# Fitting a nanobody to a basic site on an L,D-transpeptidase

This site, on an L,D-transpeptidase from unclassified Elusimicrobiota, poses a mixed chemical problem: a binder must accommodate helices rich in arginine and lysine alongside a strand offering hydrophobic side chains and exposed backbone.

Target, possibly one domain of the protein: MSASLSTWLRRLDRRVPWPALLAAGVFVLLGLRALETHLRARTAAAGPGFAAAAAAQDDLDVEIAERRSLKNLVAVNLDRAKRDAASLSRSRRVLFEGGLALSEEKRLLEKQWEIMTTWVLVDPTADRVQIMHGDQIDQILPLKGARERAVGGDRRALPARAVIVSKERFAHPERGKSEESDGRLDWDPPQVGTSSRARALGEYVLFTHEGLIIHGPPLDKKEHEAYAHLCLTLPLAVARKLYTRTFIGTTVVVKPASGAAPAAP

Starting nanobody: QVQLVESGGGLVQPGGSLRLSCAASGFTFSKYDMNWYRQVPGQGLEWVTSIFDDGMTSYADSVKGRFTVSRDNPKSTVSLQMNSLKPEDTGVYYCMAEDVDDPDDKHWGQGTQVTVSS

Folding the sequences together gives this model.
Amino acid sequence: MSASLSTWLRRLDRRVPWPALLAAGVFVLLGLRALETHLRARTAAAGPGFAAAAAAQDDLDVEIAERRSLKNLVAVNLDRAKRDAASLSRSRRVLFEGGLALSEEKRLLEKQWEIMTTWVLVDPTADRVQIMHGDQIDQILPLKGARERAVGGDRRALPARAVIVSKERFAHPERGKSEESDGRLDWDPPQVGTSSRARALGEYVLFTHEGLIIHGPPLDKKEHEAYAHLCLTLPLAVARKLYTRTFIGTTVVVKPASGAAPAAP
Amino acid sequence: QVQLVESGGGLVQPGGSLRLSCAASGFTFSKYDMNWYRQVPGQGLEWVTSIFDDGMTSYADSVKGRFTVSRDNPKSTVSLQMNSLKPEDTGVYYCMAEDVDDPDDKHWGQGTQVTVSS
Repeated sequence: MSASLSTWLRRLDRRVPWPALLAAGVFVLLGLRALETHLRARTAAAGPGFAAAAAAQDDLDVEIAERRSLKNLVAVNLDRAKRDAASLSRSRRVLFEGGLALSEEKRLLEKQWEIMTTWVLVDPTADRVQIMHGDQIDQILPLKGARERAVGGDRRALPARAVIVSKERFAHPERGKSEESDGRLDWDPPQVGTSSRARALGEYVLFTHEGLIIHGPPLDKKEHEAYAHLCLTLPLAVARKLYTRTFIGTTVVVKPASGAAPAAP
Repeated sequence: QVQLVESGGGLVQPGGSLRLSCAASGFTFSKYDMNWYRQVPGQGLEWVTSIFDDGMTSYADSVKGRFTVSRDNPKSTVSLQMNSLKPEDTGVYYCMAEDVDDPDDKHWGQGTQVTVSS
């Protein structure tokens, strides 16, 4: 390569005055220096622009990092709040379920207390029946239309004390009873086969160990008079109330007409 | 939903009168016995009066002759007219509905205050 170029240069030297070659070389060197100066000036003028853009990018990178940090802090606080809310929700569920269990236990204990403390005072002198819980009067019922009698036989006095051993309701013989046995629900059809006595005794009937039958108005007066029994016949609403408010084992005390107070059972 | 709302309570002088009302909703009113109870300060809950589904009434000895209970089945309301009020009648009066066919189906109101001040 260098041999080709030096041959060409020797041909130029023969035909061209030496001062013209110096002048051309000086112009080329000045032109190259001018181009170099121009390019360096362009590069120097662009330098502040690139530095400003780099600084702006660094500022944006810092701002993005700050916002990302704030976003992460908010996300951590939100996640903590969600966990705390979930924990409180579980605690509320446990308290709610415990409250339901305590409410059911309270209901059963109140029922047991009602069964154990309920007794009935019949006061013929005051013409009333009292439903009692221990020494407290739960309700006073009128005896208006009530009669004590032996039907179909010799008249007998009411026993001073009678204990309920059976309760029967005869108004809805088409309705069956549902009874639970060994965790299974059994459906018993109504036993209409005693209906001839149901007509004699009415809808609400309380049988006592002492042979006293406490009942509402008979459905059929002729069947009632034909059935020999010792009874206390009550108005329908009174008989219903006694039936619904009393239990098997409830004591019925009949107050003597001389005003002596009976002992509570 | 079953609701019983008592109203008509207040302050009255001895010998005065008040009329309490109990508005019922959410059940067949005519198939319930309606009762009034009261909580007297320093005493337990005390039965006051009942009116049965057939309109028969019953009263505690302490109020007999002074109080009159009535029911209005079309309006599903029971009312207690209290006359000749005594300081001993002061208390919170509760309405209670009892299903005639279900001994465990009882509903209580929230109560209304009656104060008889001498």

Numbering runs sequentially along each chain, not by an antibody scheme. Every structure here, and every gain, loss or tie in binding, is computed rather than measured.

Initially, the binder's CDR1 and CDR3 loops bring acids to the target's basic residues, while CDR2 and framework Trp47 lie against the target strand spanning Asp138 to Pro142. Each candidate is built from, and compared with, the best design so far, called the incumbent.

## D53S and D99H

What follows from removing one acid each from CDR2 and CDR3?

Result: The candidate is predicted to bind more tightly and becomes the incumbent. Ser53 only grazes target Arg240, with which Asp53 forms a salt bridge, and neither residue at 99 makes a steady contact. That bridge seems dispensable, but the contacts do not explain the gain.

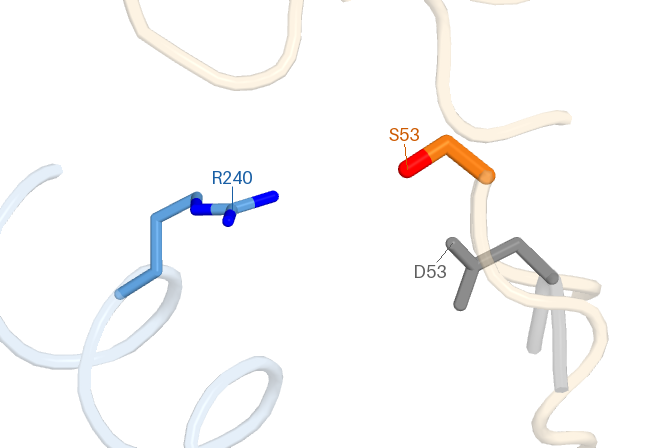
D53S beside target Arg240, with old side chains gray, new ones orange and target residues blue. Each close-up shows one of several predicted models, with close polar atoms joined by dashes; some don't hold up in repeat predictions, and the text doesn't count them.

## F52L and M56T

How do two smaller CDR2 side chains fare?

Result: The pair is expected to enhance affinity, and both carry forward. Of Phe52's target partners, Leu141, Ala237 and Lys241, leucine keeps only Ala237. Thr56 keeps Pro142 but gives up methionine's contacts with Ala237 and Val238. Binder Asp33 now packs against target Lys241, so less bulk may let this charge pair settle closer.

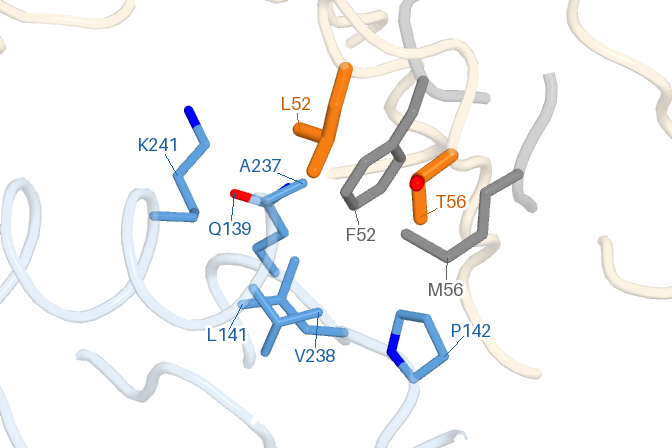
F52L and M56T among target Leu141, Pro142, Ala237, Val238 and Lys241.

## S30T and D33E

What if two CDR1 residues each gain a carbon?

Result: Binding is predicted to be weaker, so the incumbent stays. Glu33 retains the salt bridge to target Lys241 and adds a hydrogen bond to Gln139, while Thr30 loses a faint touch on target Asp182. These contacts offer no clear cause.

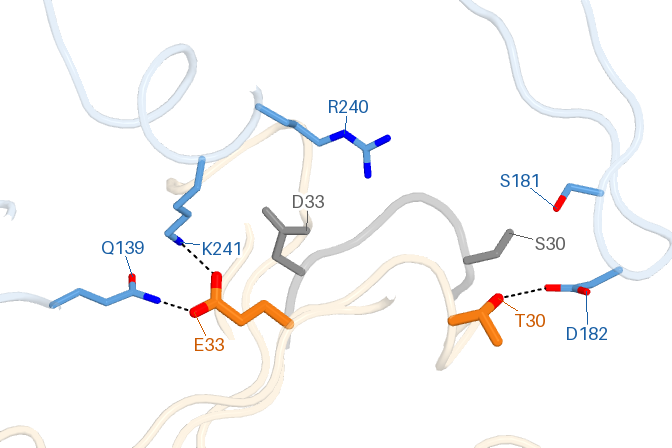
D33E and S30T with target Gln139, Asp182, Arg240 and Lys241.

## G26Y and L52I

What do an aromatic ring in CDR1 and a leucine isomer in CDR2 do?

Result: They are expected to reduce affinity and are dropped. Ile52 meets target Ala237 as leucine does, and Tyr26 loses glycine's marginal contact with target Arg184. Isoleucine's branching near the backbone, or the loss of glycine's flexibility, may strain a loop.

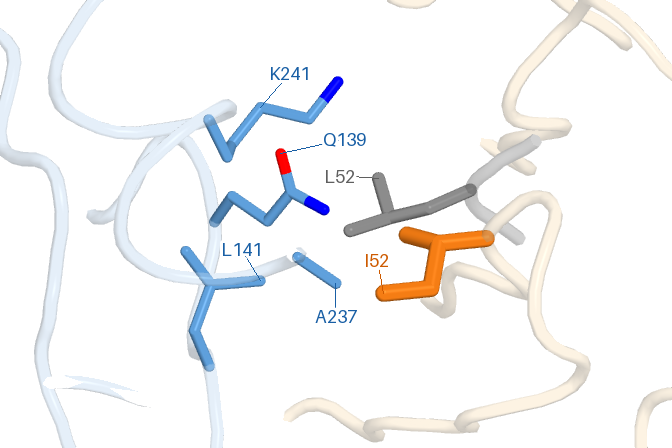
L52I near target Leu141, Ala237 and Lys241.

## D33V and D101E

How does a hydrophobic residue in CDR1 combine with a longer acid in CDR3?

Result: This candidate is expected to be a far weaker binder and is set aside. No reliable pose emerges. In the incumbent, Asp33 pairs with target Lys241 and Asp101 with target Arg169. Valine cannot form a salt bridge, making it the likelier culprit, though neither mutation is isolated.

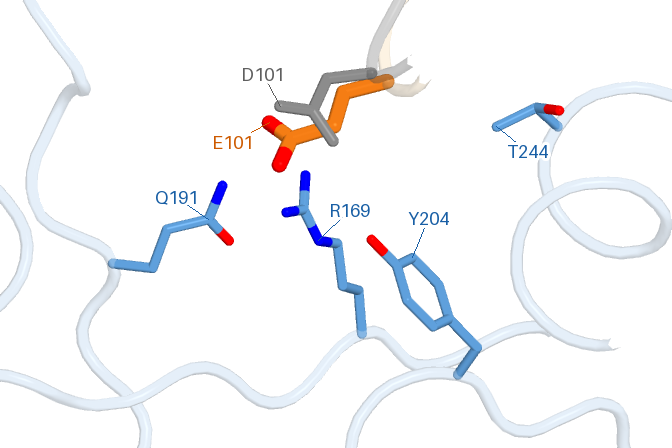
D101E overlaid on the incumbent's pose, near target Arg169 and Tyr204.

## T28N and S30D

What comes of adding an amide and an acid to CDR1?

Result: Predicted binding is essentially unchanged, and the incumbent remains. Thr28's light contacts with target Arg184 and Asp186 vanish, as does Ser30's with target Asp182, suggesting that this rim contributes little.

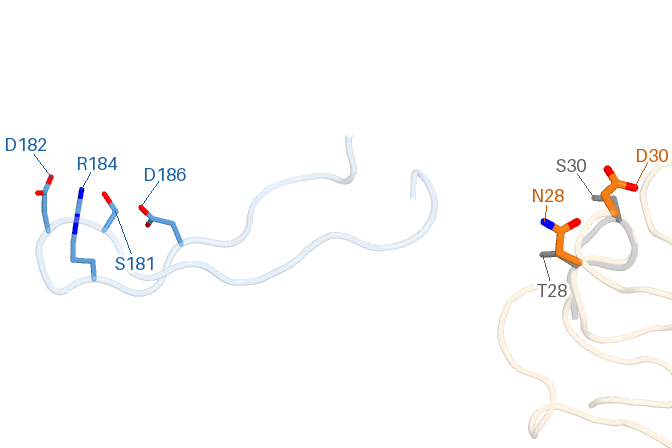
T28N and S30D near target Asp182, Arg184 and Asp186.

## F29Y and S58N

What happens when CDR1 gains a hydroxyl and CDR2 an amide?

Result: The mutations are predicted to impair binding severely and are discarded. Asn58 preserves serine's hydrogen bond to the backbone of target Ile140 and adds packing on Ile140 and Leu141. Position 29 makes no steady contact either way. The contacts leave the loss unexplained; tyrosine might disturb the binder's own packing.

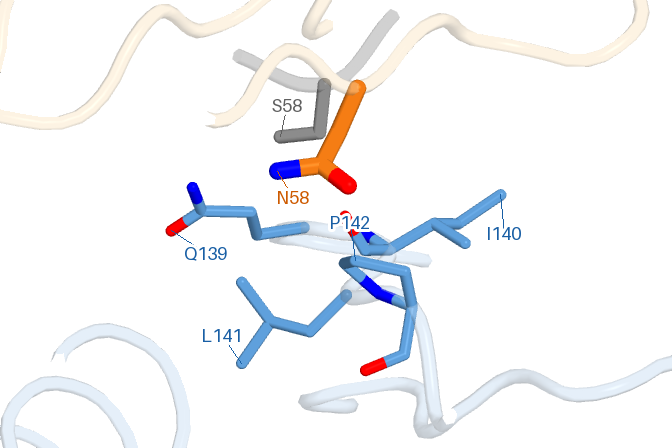
S58N alongside target Gln139, Ile140, Leu141 and Pro142.

## S50G, D54E, T56V and P103A

How do three CDR2 mutations combine with replacing a CDR3 proline?

Result: A stronger binder is predicted, and all four enter the incumbent. Asp54 only brushes target Ala237, whereas the longer Glu54 packs against it and forms a salt bridge with Arg240. Val56 keeps target Pro142, a natural partner for a nonpolar group, and binder Leu52 gains target Lys241. These may outweigh losing Ser50's hydrogen bond to target Gln139 and Pro103's packing on target Thr244, but credit cannot be divided.

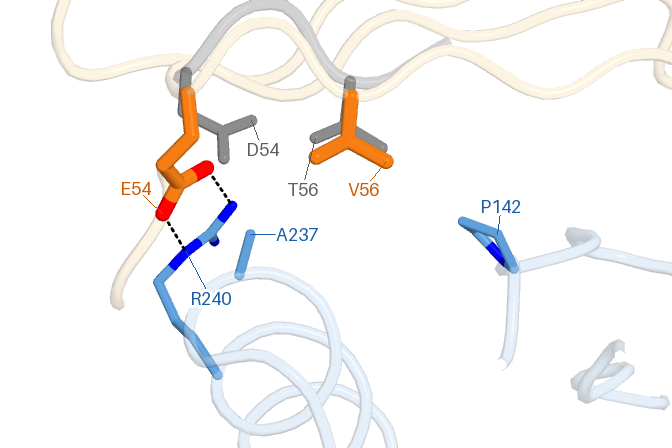
T56V and D54E with target Pro142, Ala237 and Arg240.

## E54W and E98P

Can rings stand in for glutamates in CDR2 and CDR3?

Result: Affinity is expected to fall sharply, so neither is kept. The candidate has no dependable placement. The mutations remove the acids that pair with target Arg240 (Glu54) and with Lys241 and Arg245 (Glu98), probably leaving that basic helix poorly matched. Proline may also distort CDR3.

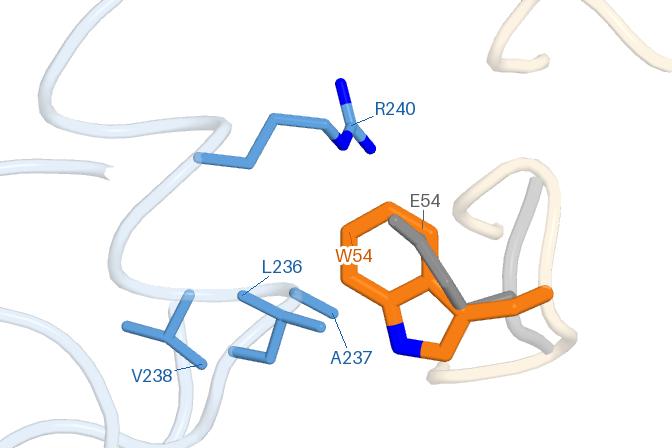
E54W overlaid on the incumbent's pose, near target Ala237 and Arg240.

## F27W and L52R

What about a larger ring in CDR1 and a positive charge in CDR2?

Result: The candidate is predicted to bind much more weakly and is not adopted. Its pose is uncertain. Phe27 has no steady target contact, but Leu52 rests on target Ala237 and Lys241, where arginine would plausibly meet repulsion.

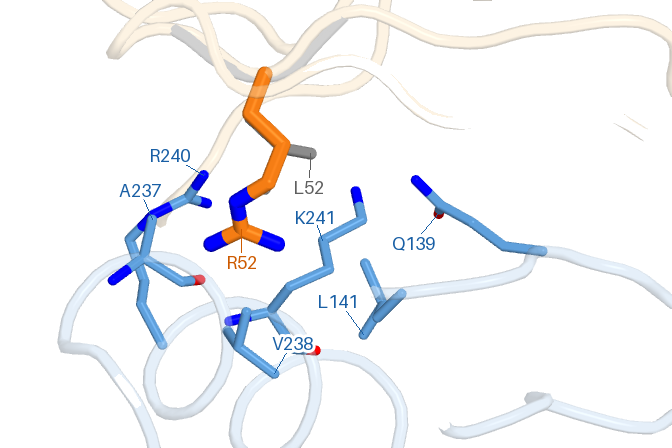
L52R overlaid on the incumbent's pose, near target Ala237, Arg240 and Lys241.

## L52F, E54N, V56Y and A103P

How do two aromatics and an amide in CDR2 fare with proline restored in CDR3?

Result: Together they are predicted to impair binding, leaving the incumbent in place. Phe52, Tyr56 and Pro103 all pack more widely, with tyrosine reaching target Lys144 and Pro235. Yet target Arg240 loses its salt bridges to binder positions 33 and 54 and its hydrogen bond to binder Val100's backbone. Bulk may displace these polar contacts.

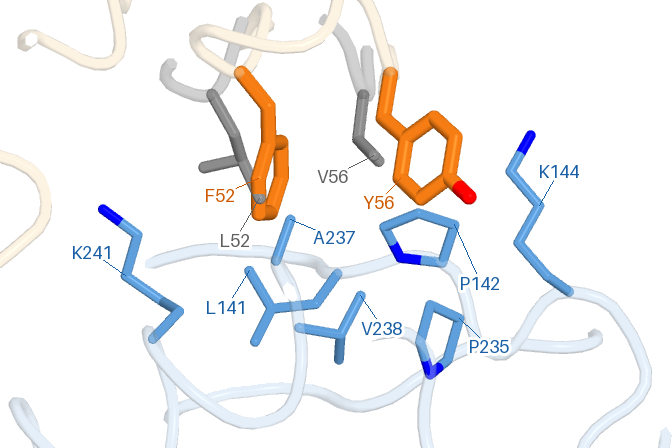
L52F and V56Y among target Leu141, Pro142, Lys144, Pro235 and Ala237.

## G26S, D33N, E54D and A103G

What is the effect of four modest substitutions across all three loops?

Result: A large drop in affinity is expected, and none is retained. The complex cannot be modelled with confidence. Asn33 lacks the charge with which Asp33 engages target Arg240 and Lys241, a plausible cause, and Asp54 shortens the reach toward Arg240.

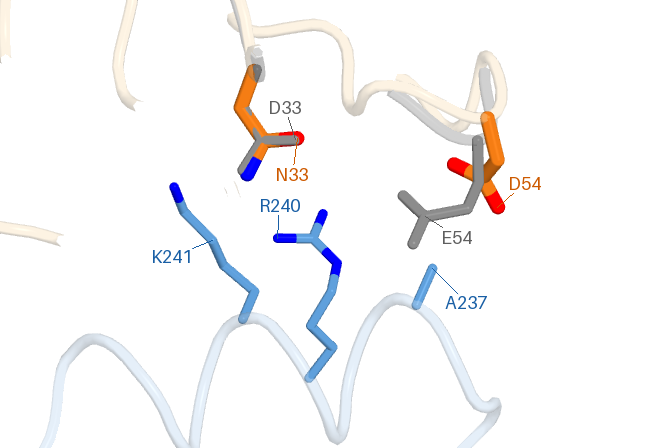
D33N and E54D overlaid on the incumbent's pose, with target Ala237, Arg240 and Lys241.

## V56T and D101N

What if CDR2 regains a hydroxyl while CDR3 loses a charge?

Result: Predicted affinity is about level, so the incumbent stands. Thr56 covers target Pro142 as valine does. Asn101 trades the salt bridge to target Arg169 for glancing contacts, and binder Glu54's bridge to target Arg240 also lapses. Neither bridge appears essential.

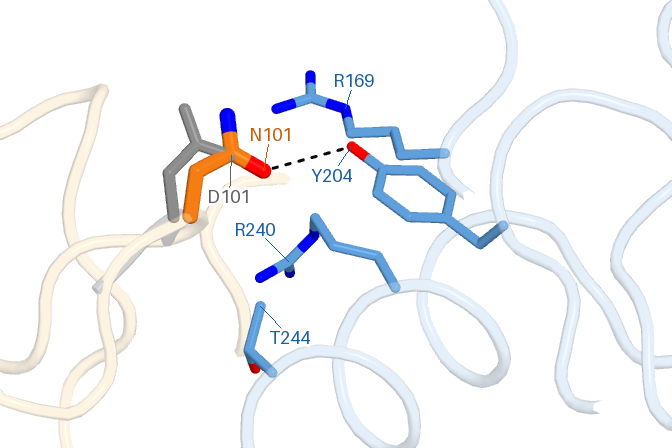
D101N among target Arg169, Tyr204, Arg240 and Thr244.

## D33Q and N35S

How does CDR1 respond to glutamine and serine?

Result: The pair is predicted to bind far more weakly and is left behind. No trustworthy pose is found. Asn35 scarcely touches target Gln139, whereas Asp33 pairs with target Arg240 and Lys241, so suspicion again falls on neutralizing position 33.

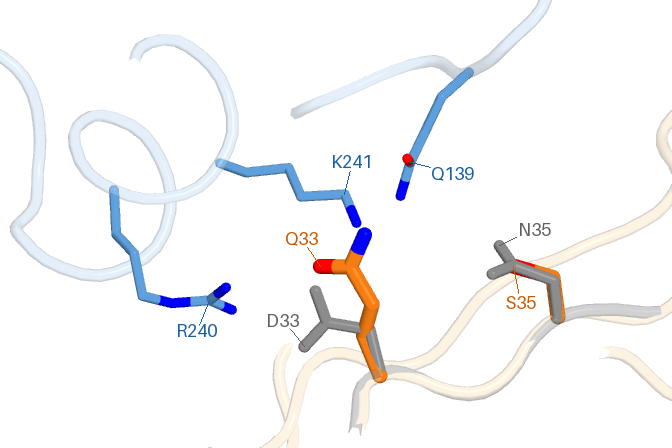
D33Q and N35S overlaid on the incumbent's pose, with target Gln139, Arg240 and Lys241.

## G26K, T28Q, D33E and L52I

What do three longer CDR1 residues and an isoleucine in CDR2 bring?

Result: This is expected to be a weaker binder, and the incumbent holds. Lys26 and Gln28 make little or no contact, and Ile52 trades target Lys241 for Leu141. Glu33 bridges only to Lys241. Target Arg240 also loses its bonds to binder Glu54 and Val100, which a new hydrogen bond from binder Ser53 may not offset.

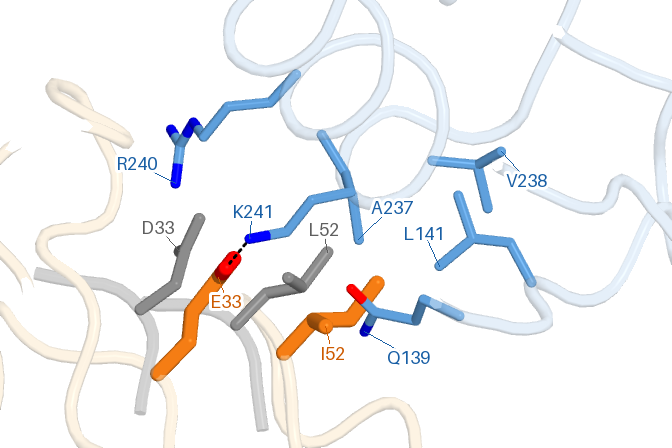
L52I and D33E with target Leu141, Ala237, Arg240 and Lys241.

## E98R and D104P

What follows from a charge reversal and a proline in CDR3?

Result: The combination is expected to reduce affinity and is not carried forward. Arg98 pairs with target Glu114 but faces like charges on Lys241 and Arg245, glutamate's former partners. Pro104 forfeits the salt bridge to target Lys111. New bonds from binder Tyr37 and Lys106 apparently do not compensate.

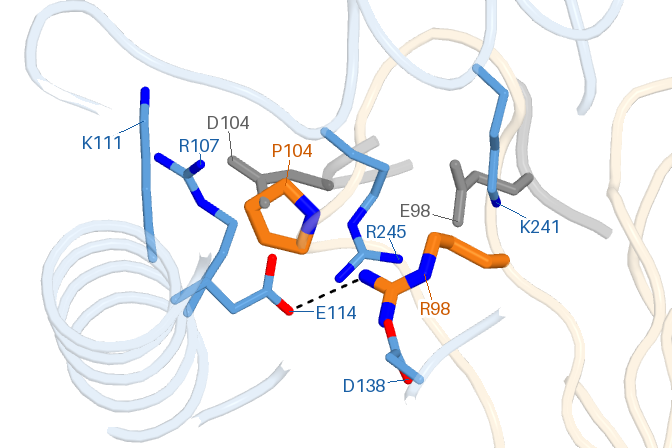
E98R and D104P with target Lys111, Glu114, Lys241 and Arg245.

## What this target wants

The best design carries S50G, F52L, D53S, D54E, M56V, D99H and P103A. It is predicted to bind far more tightly than the start, with a confidently modelled interface.

Final nanobody: QVQLVESGGGLVQPGGSLRLSCAASGFTFSKYDMNWYRQVPGQGLEWVTGILSEGVTSYADSVKGRFTVSRDNPKSTVSLQMNSLKPEDTGVYYCMAEHVDDADDKHWGQGTQVTVSS

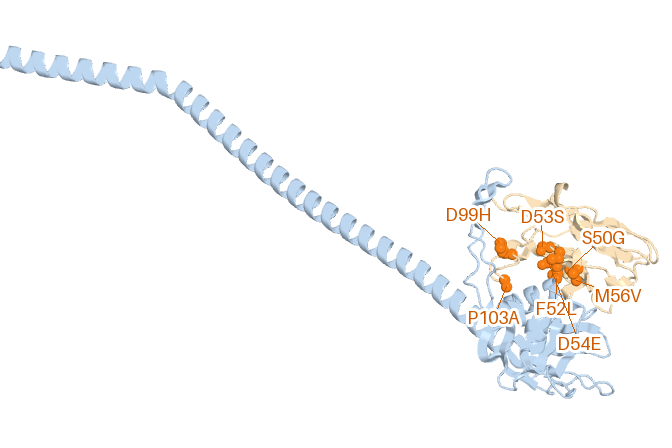
The final complex, target pale blue and binder pale orange, with side chains that differ from the start as orange spheres.

The predictions favor acids facing the target's basic helix: aspartate at binder position 33 for Arg240 and Lys241, and glutamate at 98 for Lys241 and Arg245. Binder Glu54, Asp101 and Asp104 add salt bridges, though the first two appear less critical, and Val100's backbone hydrogen-bonds to target Arg240.

In CDR2 they favor compact side chains: leucine at 52 against target Ala237, and valine or threonine at 56 against target Pro142. Binder Trp47 and Ser58 hold the target strand around Ile140, and binder Asp61 pairs with target Arg128.

They disfavor neutralizing or lengthening Asp33, placing positive charge at 52 or 98, and filling CDR2 with aromatics. Because mutations always arrive in groups, these preferences remain inferences.